The target was Cyanovirin-N from Roridomyces roridus.

Target sequence: MSFSQSSEDIRMEGPVLHARCRDEEGNWHHSSLNLNDFLGNNDGRLDPEGSNFFETCSGCGMNGSSIIAVLRQVDGSYDEVVMDLDQLIGNDNGRLVRA

Starting antibody Fv, with heavy and light chains each numbered sequentially: VH: QVQLQHSGGGLEQPGGSLRISCAASGFDIKDESMSWVRQAPGKGLQWVSTINAGGSSTHYADSVRGRFTVSRDTSKNMVYLQMNSLRVEDTALYYCVKLDFGSDFWGQGTLVTVSS VL: DIQMTQSPATLSVSPGETVTLSCRASQSIRLLLAWYRHKAGQAPMILVSGASNRASGAPARFSGSGYGTEFTLTITSLQSEDFAVYYCLQMSPSSWTFGQGTKVEVK

In silico complex, binder last:
Amino acid sequence: MSFSQSSEDIRMEGPVLHARCRDEEGNWHHSSLNLNDFLGNNDGRLDPEGSNFFETCSGCGMNGSSIIAVLRQVDGSYDEVVMDLDQLIGNDNGRLVRA
Amino acid sequence: QVQLQHSGGGLEQPGGSLRISCAASGFDIKDESMSWVRQAPGKGLQWVSTINAGGSSTHYADSVRGRFTVSRDTSKNMVYLQMNSLRVEDTALYYCVKLDFGSDFWGQGTLVTVSS
Amino acid sequence: DIQMTQSPATLSVSPGETVTLSCRASQSIRLLLAWYRHKAGQAPMILVSGASNRASGAPARFSGSGYGTEFTLTITSLQSEDFAVYYCLQMSPSSWTFGQGTKVEVK
Repeated sequence: MSFSQSSEDIRMEGPVLHARCRDEEGNWHHSSLNLNDFLGNNDGRLDPEGSNFFETCSGCGMNGSSIIAVLRQVDGSYDEVVMDLDQLIGNDNGRLVRA
Repeated sequence: QVQLQHSGGGLEQPGGSLRISCAASGFDIKDESMSWVRQAPGKGLQWVSTINAGGSSTHYADSVRGRFTVSRDTSKNMVYLQMNSLRVEDTALYYCVKLDFGSDFWGQGTLVTVSS
Repeated sequence: DIQMTQSPATLSVSPGETVTLSCRASQSIRLLLAWYRHKAGQAPMILVSGASNRASGAPARFSGSGYGTEFTLTITSLQSEDFAVYYCLQMSPSSWTFGQGTKVEVK
């Protein structure tokens, strides 16, 4: 199940994704998930097979279900990238998880 | 500890040339994008030029394109700005800047004065 | 060419006040914006990167927001060192553009 369809108040604090997630009984829970644990930066692209993307990130935020991040490229410049997190992140009974 | 040391500023006549330099320590410039920013007396900050980490990509503000050349010597860890066809409006304090995830390092600046 | 316009040009305030500075881009720069404080006789200091990420070493009283063309910097409880000129900067890979600056001065 996509987390965006069952979650509200979705935001980033540094590398940490926060949301209020609805459980299977309809109750809401605050949950967080540190995206540094499974997102990396590969030449200015978010890499779900990497880690520690925030070490080379000048800022990030959410637009709907997508993370928007400003990442360092190998040439030392920074540019913005967007990744839809609905395919990567799920809601397990009120808790944010990697899908 | 990151340090950026400037040199080469001074007084020139309009139409003249000057090269200013920035010596980096505490990091290798081959791995970094390096920029020049200037501030004319009583004015705001103005970006001048950037040389990217590979050294093959250089960028210039419109006001200096064709007159200024940014370059580097990675063996000496130095960044240069060659300023040709100088104009009075190029009079400014010139800063060398290391761009790093919103933790930029700025040198102390070097003054270039262009007057007849 | 991307133009960056700051407002107000000058702001006269007392220590301890909370202020908001504005920056507008002539076209979308998405999140590619930084804020700087420039005190006379010192090098500029980065305060915010990526529109809202507080830079390392920047005091917690500084916060940024915005996306696209409109951006703000908020300073809560102004301190004596905050009376300075503030610049926004768009930071695309190929060019930078500073705003003209906002001078924050003591009332």

All structures and outcomes described here were computed predictions, unverified by measurement.

The first mutant carried G to P at heavy position 102 and was predicted to bind the target more readily. Neither residue made steady contact, but nearby heavy D100 gained a salt bridge to target R72. Proline restricts the backbone and may have helped by shaping CDR-H3. This mutant replaced the starting design as the reference, the basis for further mutation and comparison.

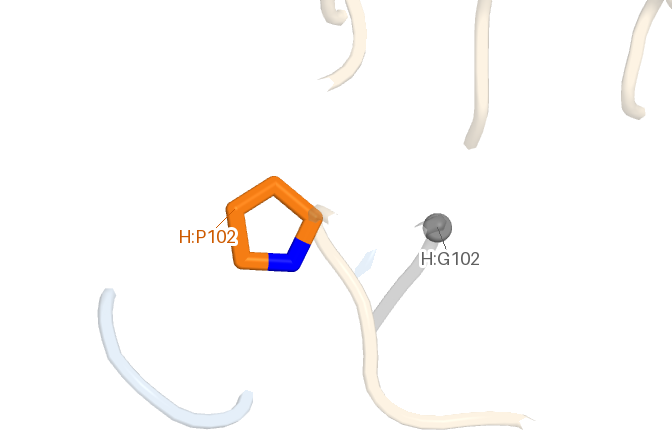
G to P at heavy 102, overlaid on the new pose, with the old residue gray, the new orange and no target residue (blue in close-ups) near enough to draw. Each close-up shows one of several predicted models, with close polar atoms joined by dashes; the description keeps to bonds found in a majority of the models.

N to R at light position 53 seemed to help predicted binding. In CDR-L2, asparagine had rested against target F54, S58 and G59 and hydrogen-bonded to the S58 backbone. Arginine kept that packing and bonded instead to the backbones of target F54 and C57, probably because its long side chain could bring donors to their carbonyls. Although heavy D100 lost its salt bridge, the mutant became the reference.

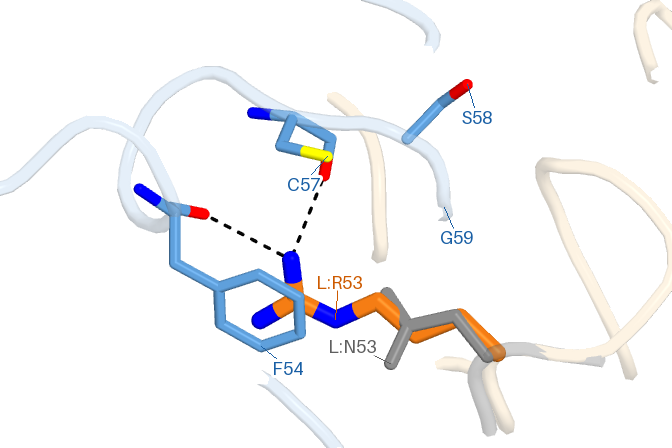
N to R at light 53, with target F54, C57, S58 and G59.

Introducing D to E at heavy position 31 left modelled binding about the same. Both CDR-H1 residues bonded to target R72 through their own backbone, which plausibly made side-chain length unimportant. The mutation was not retained.

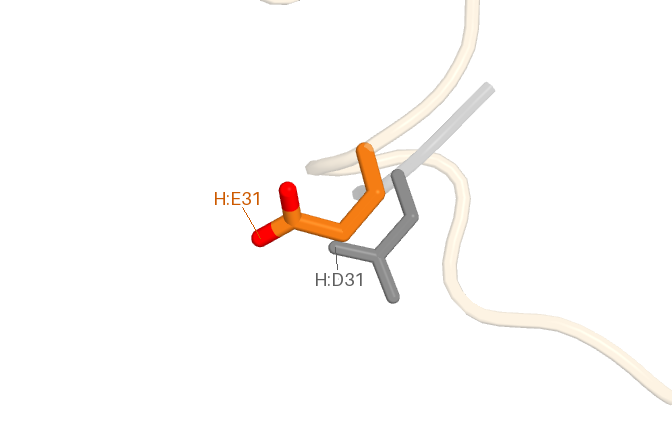
D to E at heavy 31, with no target residue near enough to draw.

With S to A at light position 49, the binder was expected to engage the target less readily. This framework serine had touched target S58 and hydrogen-bonded to its backbone, whereas alanine only grazed S58 and G59. The missing hydroxyl was the likely cause, and serine stayed.

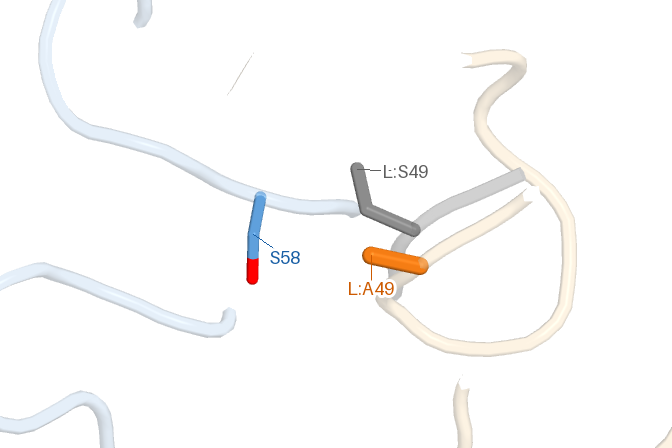
S to A at light 49, with target S58.

The combination of G to T at heavy position 55, L to T at heavy 99, P to K at light 93 and S to D at light 94 appeared to hurt computed binding. Light K93 traded proline's contact with target D79 for a salt bridge to D75 and packing against S77. The other substituted residues made little or no contact. Heavy D100 gained bonds to target R72 and Y78, while heavy F101 left target S58. The new polar contacts may not have repaid the lost packing, and the set was dropped.

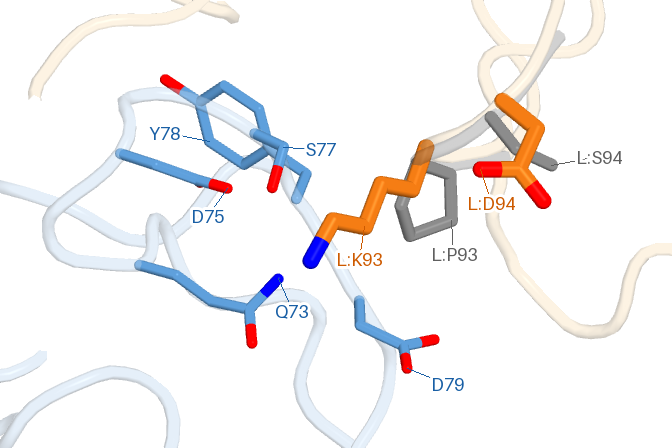
P to K at light 93 and S to D at light 94, with target Q73, D75, S77, Y78 and D79.

Introducing R to I at light position 53 sharply lowered predicted binding. Isoleucine still met target F54 and G59, but lost the S58 contact and the backbone bonds to F54 and C57. A new hydrogen bond from heavy N52 to target D75 did not compensate. A short hydrocarbon seemed poorly matched to exposed polar backbone, and arginine remained.

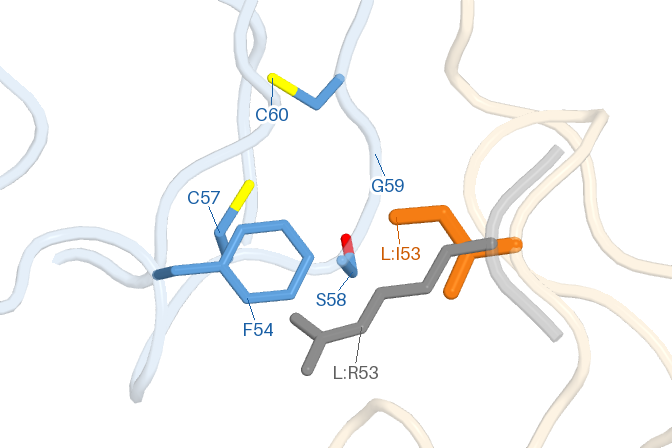
R to I at light 53, with target F54 and C57 through C60.

A mutant bearing N to R at heavy position 52, S to G at heavy 56, R to Q at light 53 and W to R at light 96 was predicted to bind far less readily. Light Q53 preserved arginine's packing without its hydrogen bonds. Heavy 52 shifted from target D75 to S77, while heavy 56 and light 96 had no steady partner. The lost bonds plausibly contributed, though no mutation was isolated. None was kept.

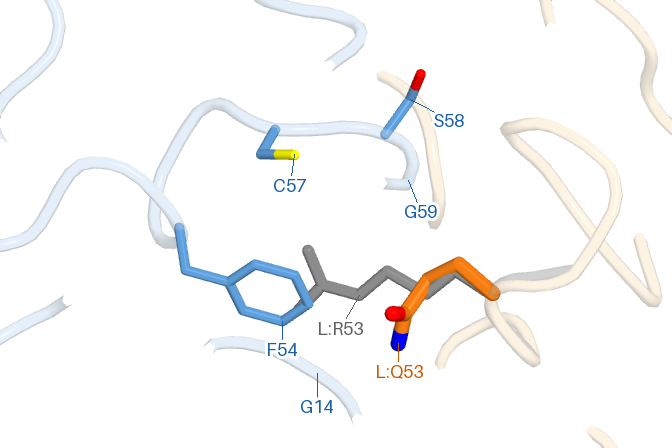
R to Q at light 53, with target G14, F54, C57, S58 and G59.

Together, N to S at heavy position 52, R to V at light 30, S to D at light 49 and G to Y at light 50 seemed to harm modelled binding severely. In the reference, light R30 had paired with target D79, and light S49 and G50 had bonded to the backbone of target S58. The mutant could not be placed reliably, so lost charge pairing and crowding remained conjectures. The reference stood.

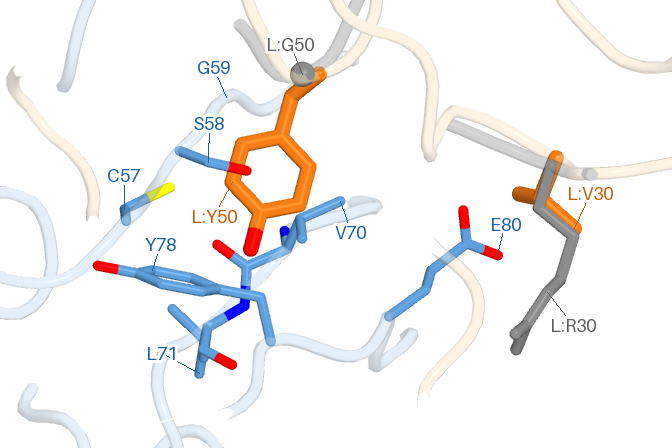
G to Y at light 50 and R to V at light 30, overlaid on the earlier pose, with target residues including S58, G59, V70 and E80.

Introducing L to Q at heavy position 99, D to E at heavy 100, F to E at heavy 101 and L to I at light 31 greatly reduced expected binding. Heavy F101 had lain against target S58 and Y78, and light L31 against target C60, I68 and V70. No dependable arrangement emerged for the mutant. Replacing a packed ring with a carboxylate may have been costly, but the effects were inseparable, and all were discarded.

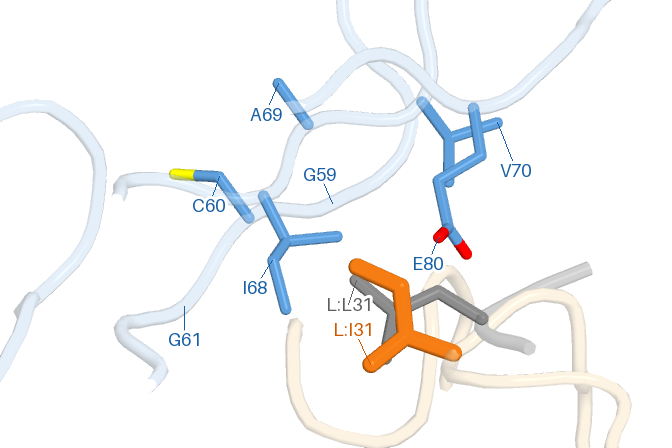
L to I at light 31, with target residues including C60, I68, V70 and E80.

With G to D at light position 50 alone, the binder was predicted to associate much less readily. Glycine had made a backbone-to-backbone hydrogen bond with target S58. The mutant's position on the target was uncertain, but so close an approach probably left little room for a side chain, particularly a charged one. Glycine was kept.

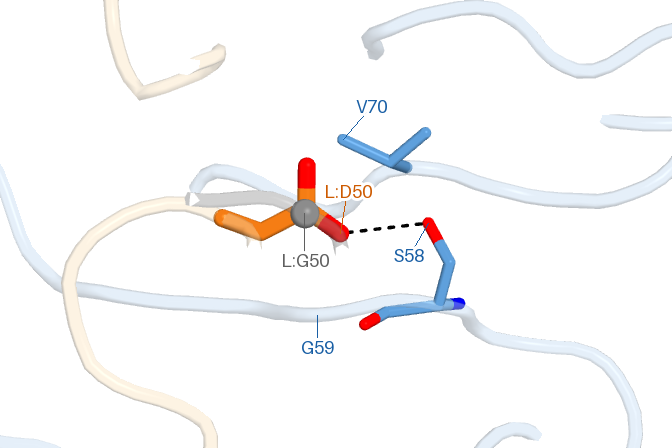
G to D at light 50, with target S58, G59 and V70.

Combining S to V at heavy position 33, A to S at heavy 53, F to Y at heavy 101 and W to R at light 96 appeared to weaken computed binding. Heavy Y101 still touched target S58 and Y78 but lacked the backbone bond to Y78. Heavy S53 kept its backbone bond to target D75 without alanine's packing, and heavy V33 remained against target G76. Light R53 also left target G59. Small losses may have accumulated, and the reference was unchanged.

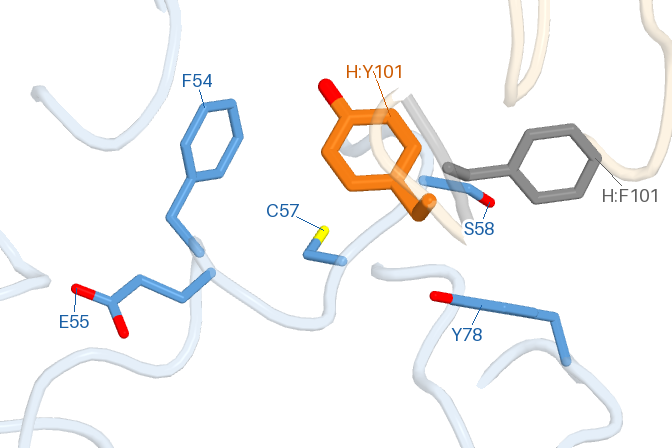
F to Y at heavy 101, with target F54, E55, C57, S58 and Y78.

Introducing R to Y at light position 53 lowered predicted binding. The ring covered target F54, S58 and G59, perhaps explaining why it cost less than isoleucine. Like isoleucine and glutamine, however, it made no bonds to the backbones of target F54 and C57, suggesting that packing alone could not replace them. Arginine again stayed.

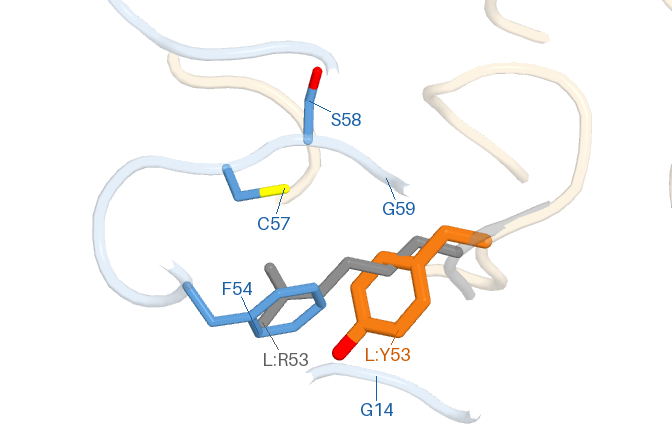
R to Y at light 53, with target G14, F54, C57, S58 and G59.

A mutant with L to F at heavy position 99, L to F at light 31, L to G at light 32 and S to A at light 49 was expected to bind much less readily. Its contacts could not be assigned with confidence. Both light-chain leucines had met target V70, so enlarging one and removing the other may have spoiled the fit. Light A49 had also been unfavorable alone. The mutant was set aside.

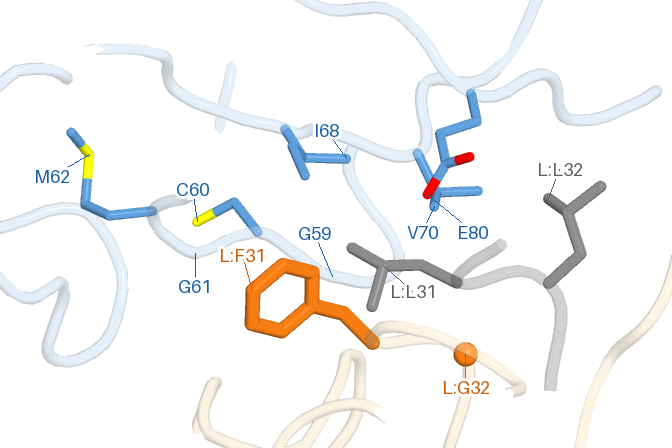
L to F at light 31 and L to G at light 32, with target residues including C60, I68, V70 and E80.

L to F at light position 32 seemed to hurt modelled binding greatly. In CDR-L1, leucine had touched target V70 and D79. Phenylalanine added Y78 and E80, while light P93 lost contact with target D79. These contacts did not explain so large a decline, although the ring may have crowded its neighbors. Leucine was retained.

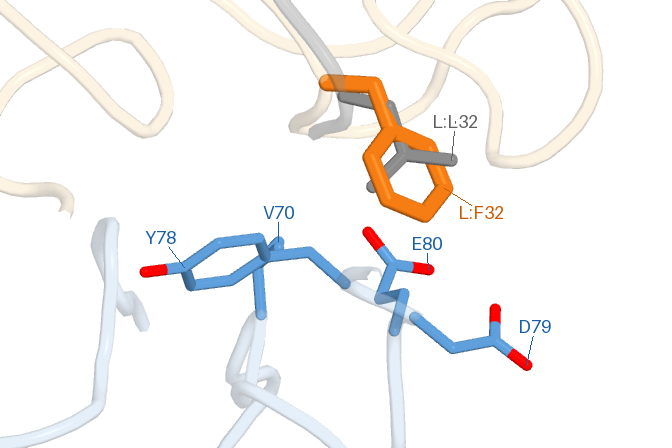
L to F at light 32, with target V70, Y78, D79 and E80.

Introducing S to Q at heavy position 33, N to H at heavy 52, G to Y at heavy 54 and M to F at light 91 raised predicted binding. Heavy Q33 reached target S77 as well as G76, heavy H52 added a hydrogen bond to target D75, and heavy Y54 met target V74 where glycine had lacked a partner. Light F91 settled against target V70 and Y78, whereas methionine had only brushed Y78. Broader coverage probably outweighed light L32's loss of target D79, though no single mutation could be credited. This mutant became the reference.

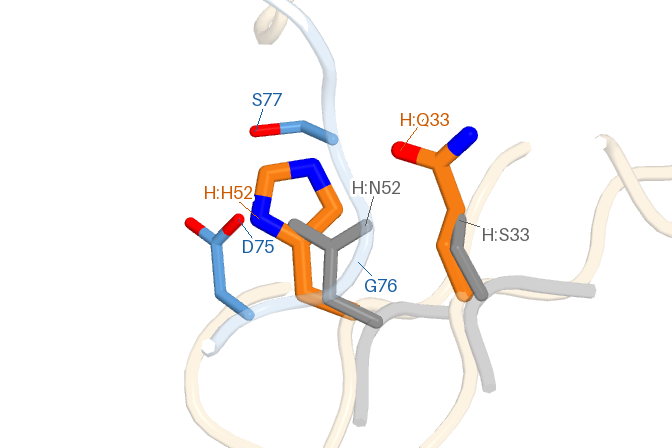
S to Q at heavy 33 and N to H at heavy 52, with target D75, G76 and S77.

The best design thus combined heavy Q33, H52, Y54 and P102 with light R53 and F91. It had a confidently modelled interface and was predicted to bind far better than the starting antibody.

Final sequence: VH: QVQLQHSGGGLEQPGGSLRISCAASGFDIKDEQMSWVRQAPGKGLQWVSTIHAYGSSTHYADSVRGRFTVSRDTSKNMVYLQMNSLRVEDTALYYCVKLDFPSDFWGQGTLVTVSS VL: DIQMTQSPATLSVSPGETVTLSCRASQSIRLLLAWYRHKAGQAPMILVSGASRRASGAPARFSGSGYGTEFTLTITSLQSEDFAVYYCLQFSPSSWTFGQGTKVEVK

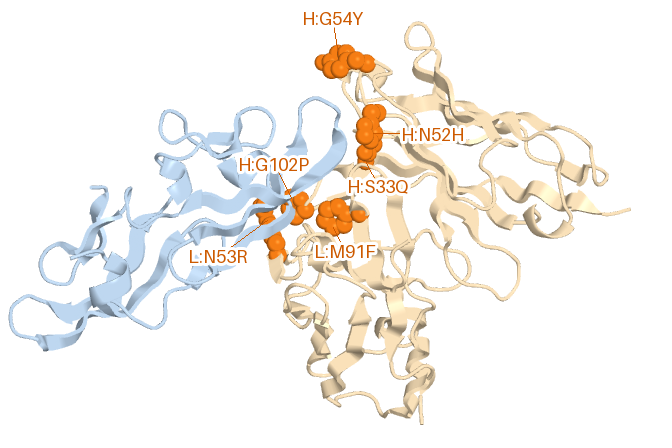
The final complex, with the target pale blue, the binder pale orange and side chains differing from the start as orange spheres.

The predictions favored a binder that satisfied the backbone of target F54, C57 and S58, using arginine at light 53, a small hydroxyl at light 49 and glycine at light 50. The nonpolar surface around target I68, V70 and Y78 suited leucines at light 31 and 32 and phenylalanines at heavy 101 and light 91. Among the polar contacts, heavy E32 and light R30 offered opposite charges to target R72 and D79, and light Y67 bonded to target E80. Heavy Q33, H52, A53 and Y54 covered the target loop from V74 to S77, while proline was favored at heavy 102 without touching the target. Support for heavy Q33, H52, Y54 and light F91 applied only to the group.

The predictions disfavored giving up the hydrogen-bond donors at light 49 or 53, placing an acid at light 50, or enlarging light 32 to phenylalanine. They generally favored added contacts only when the existing backbone bonds and close packing were largely preserved.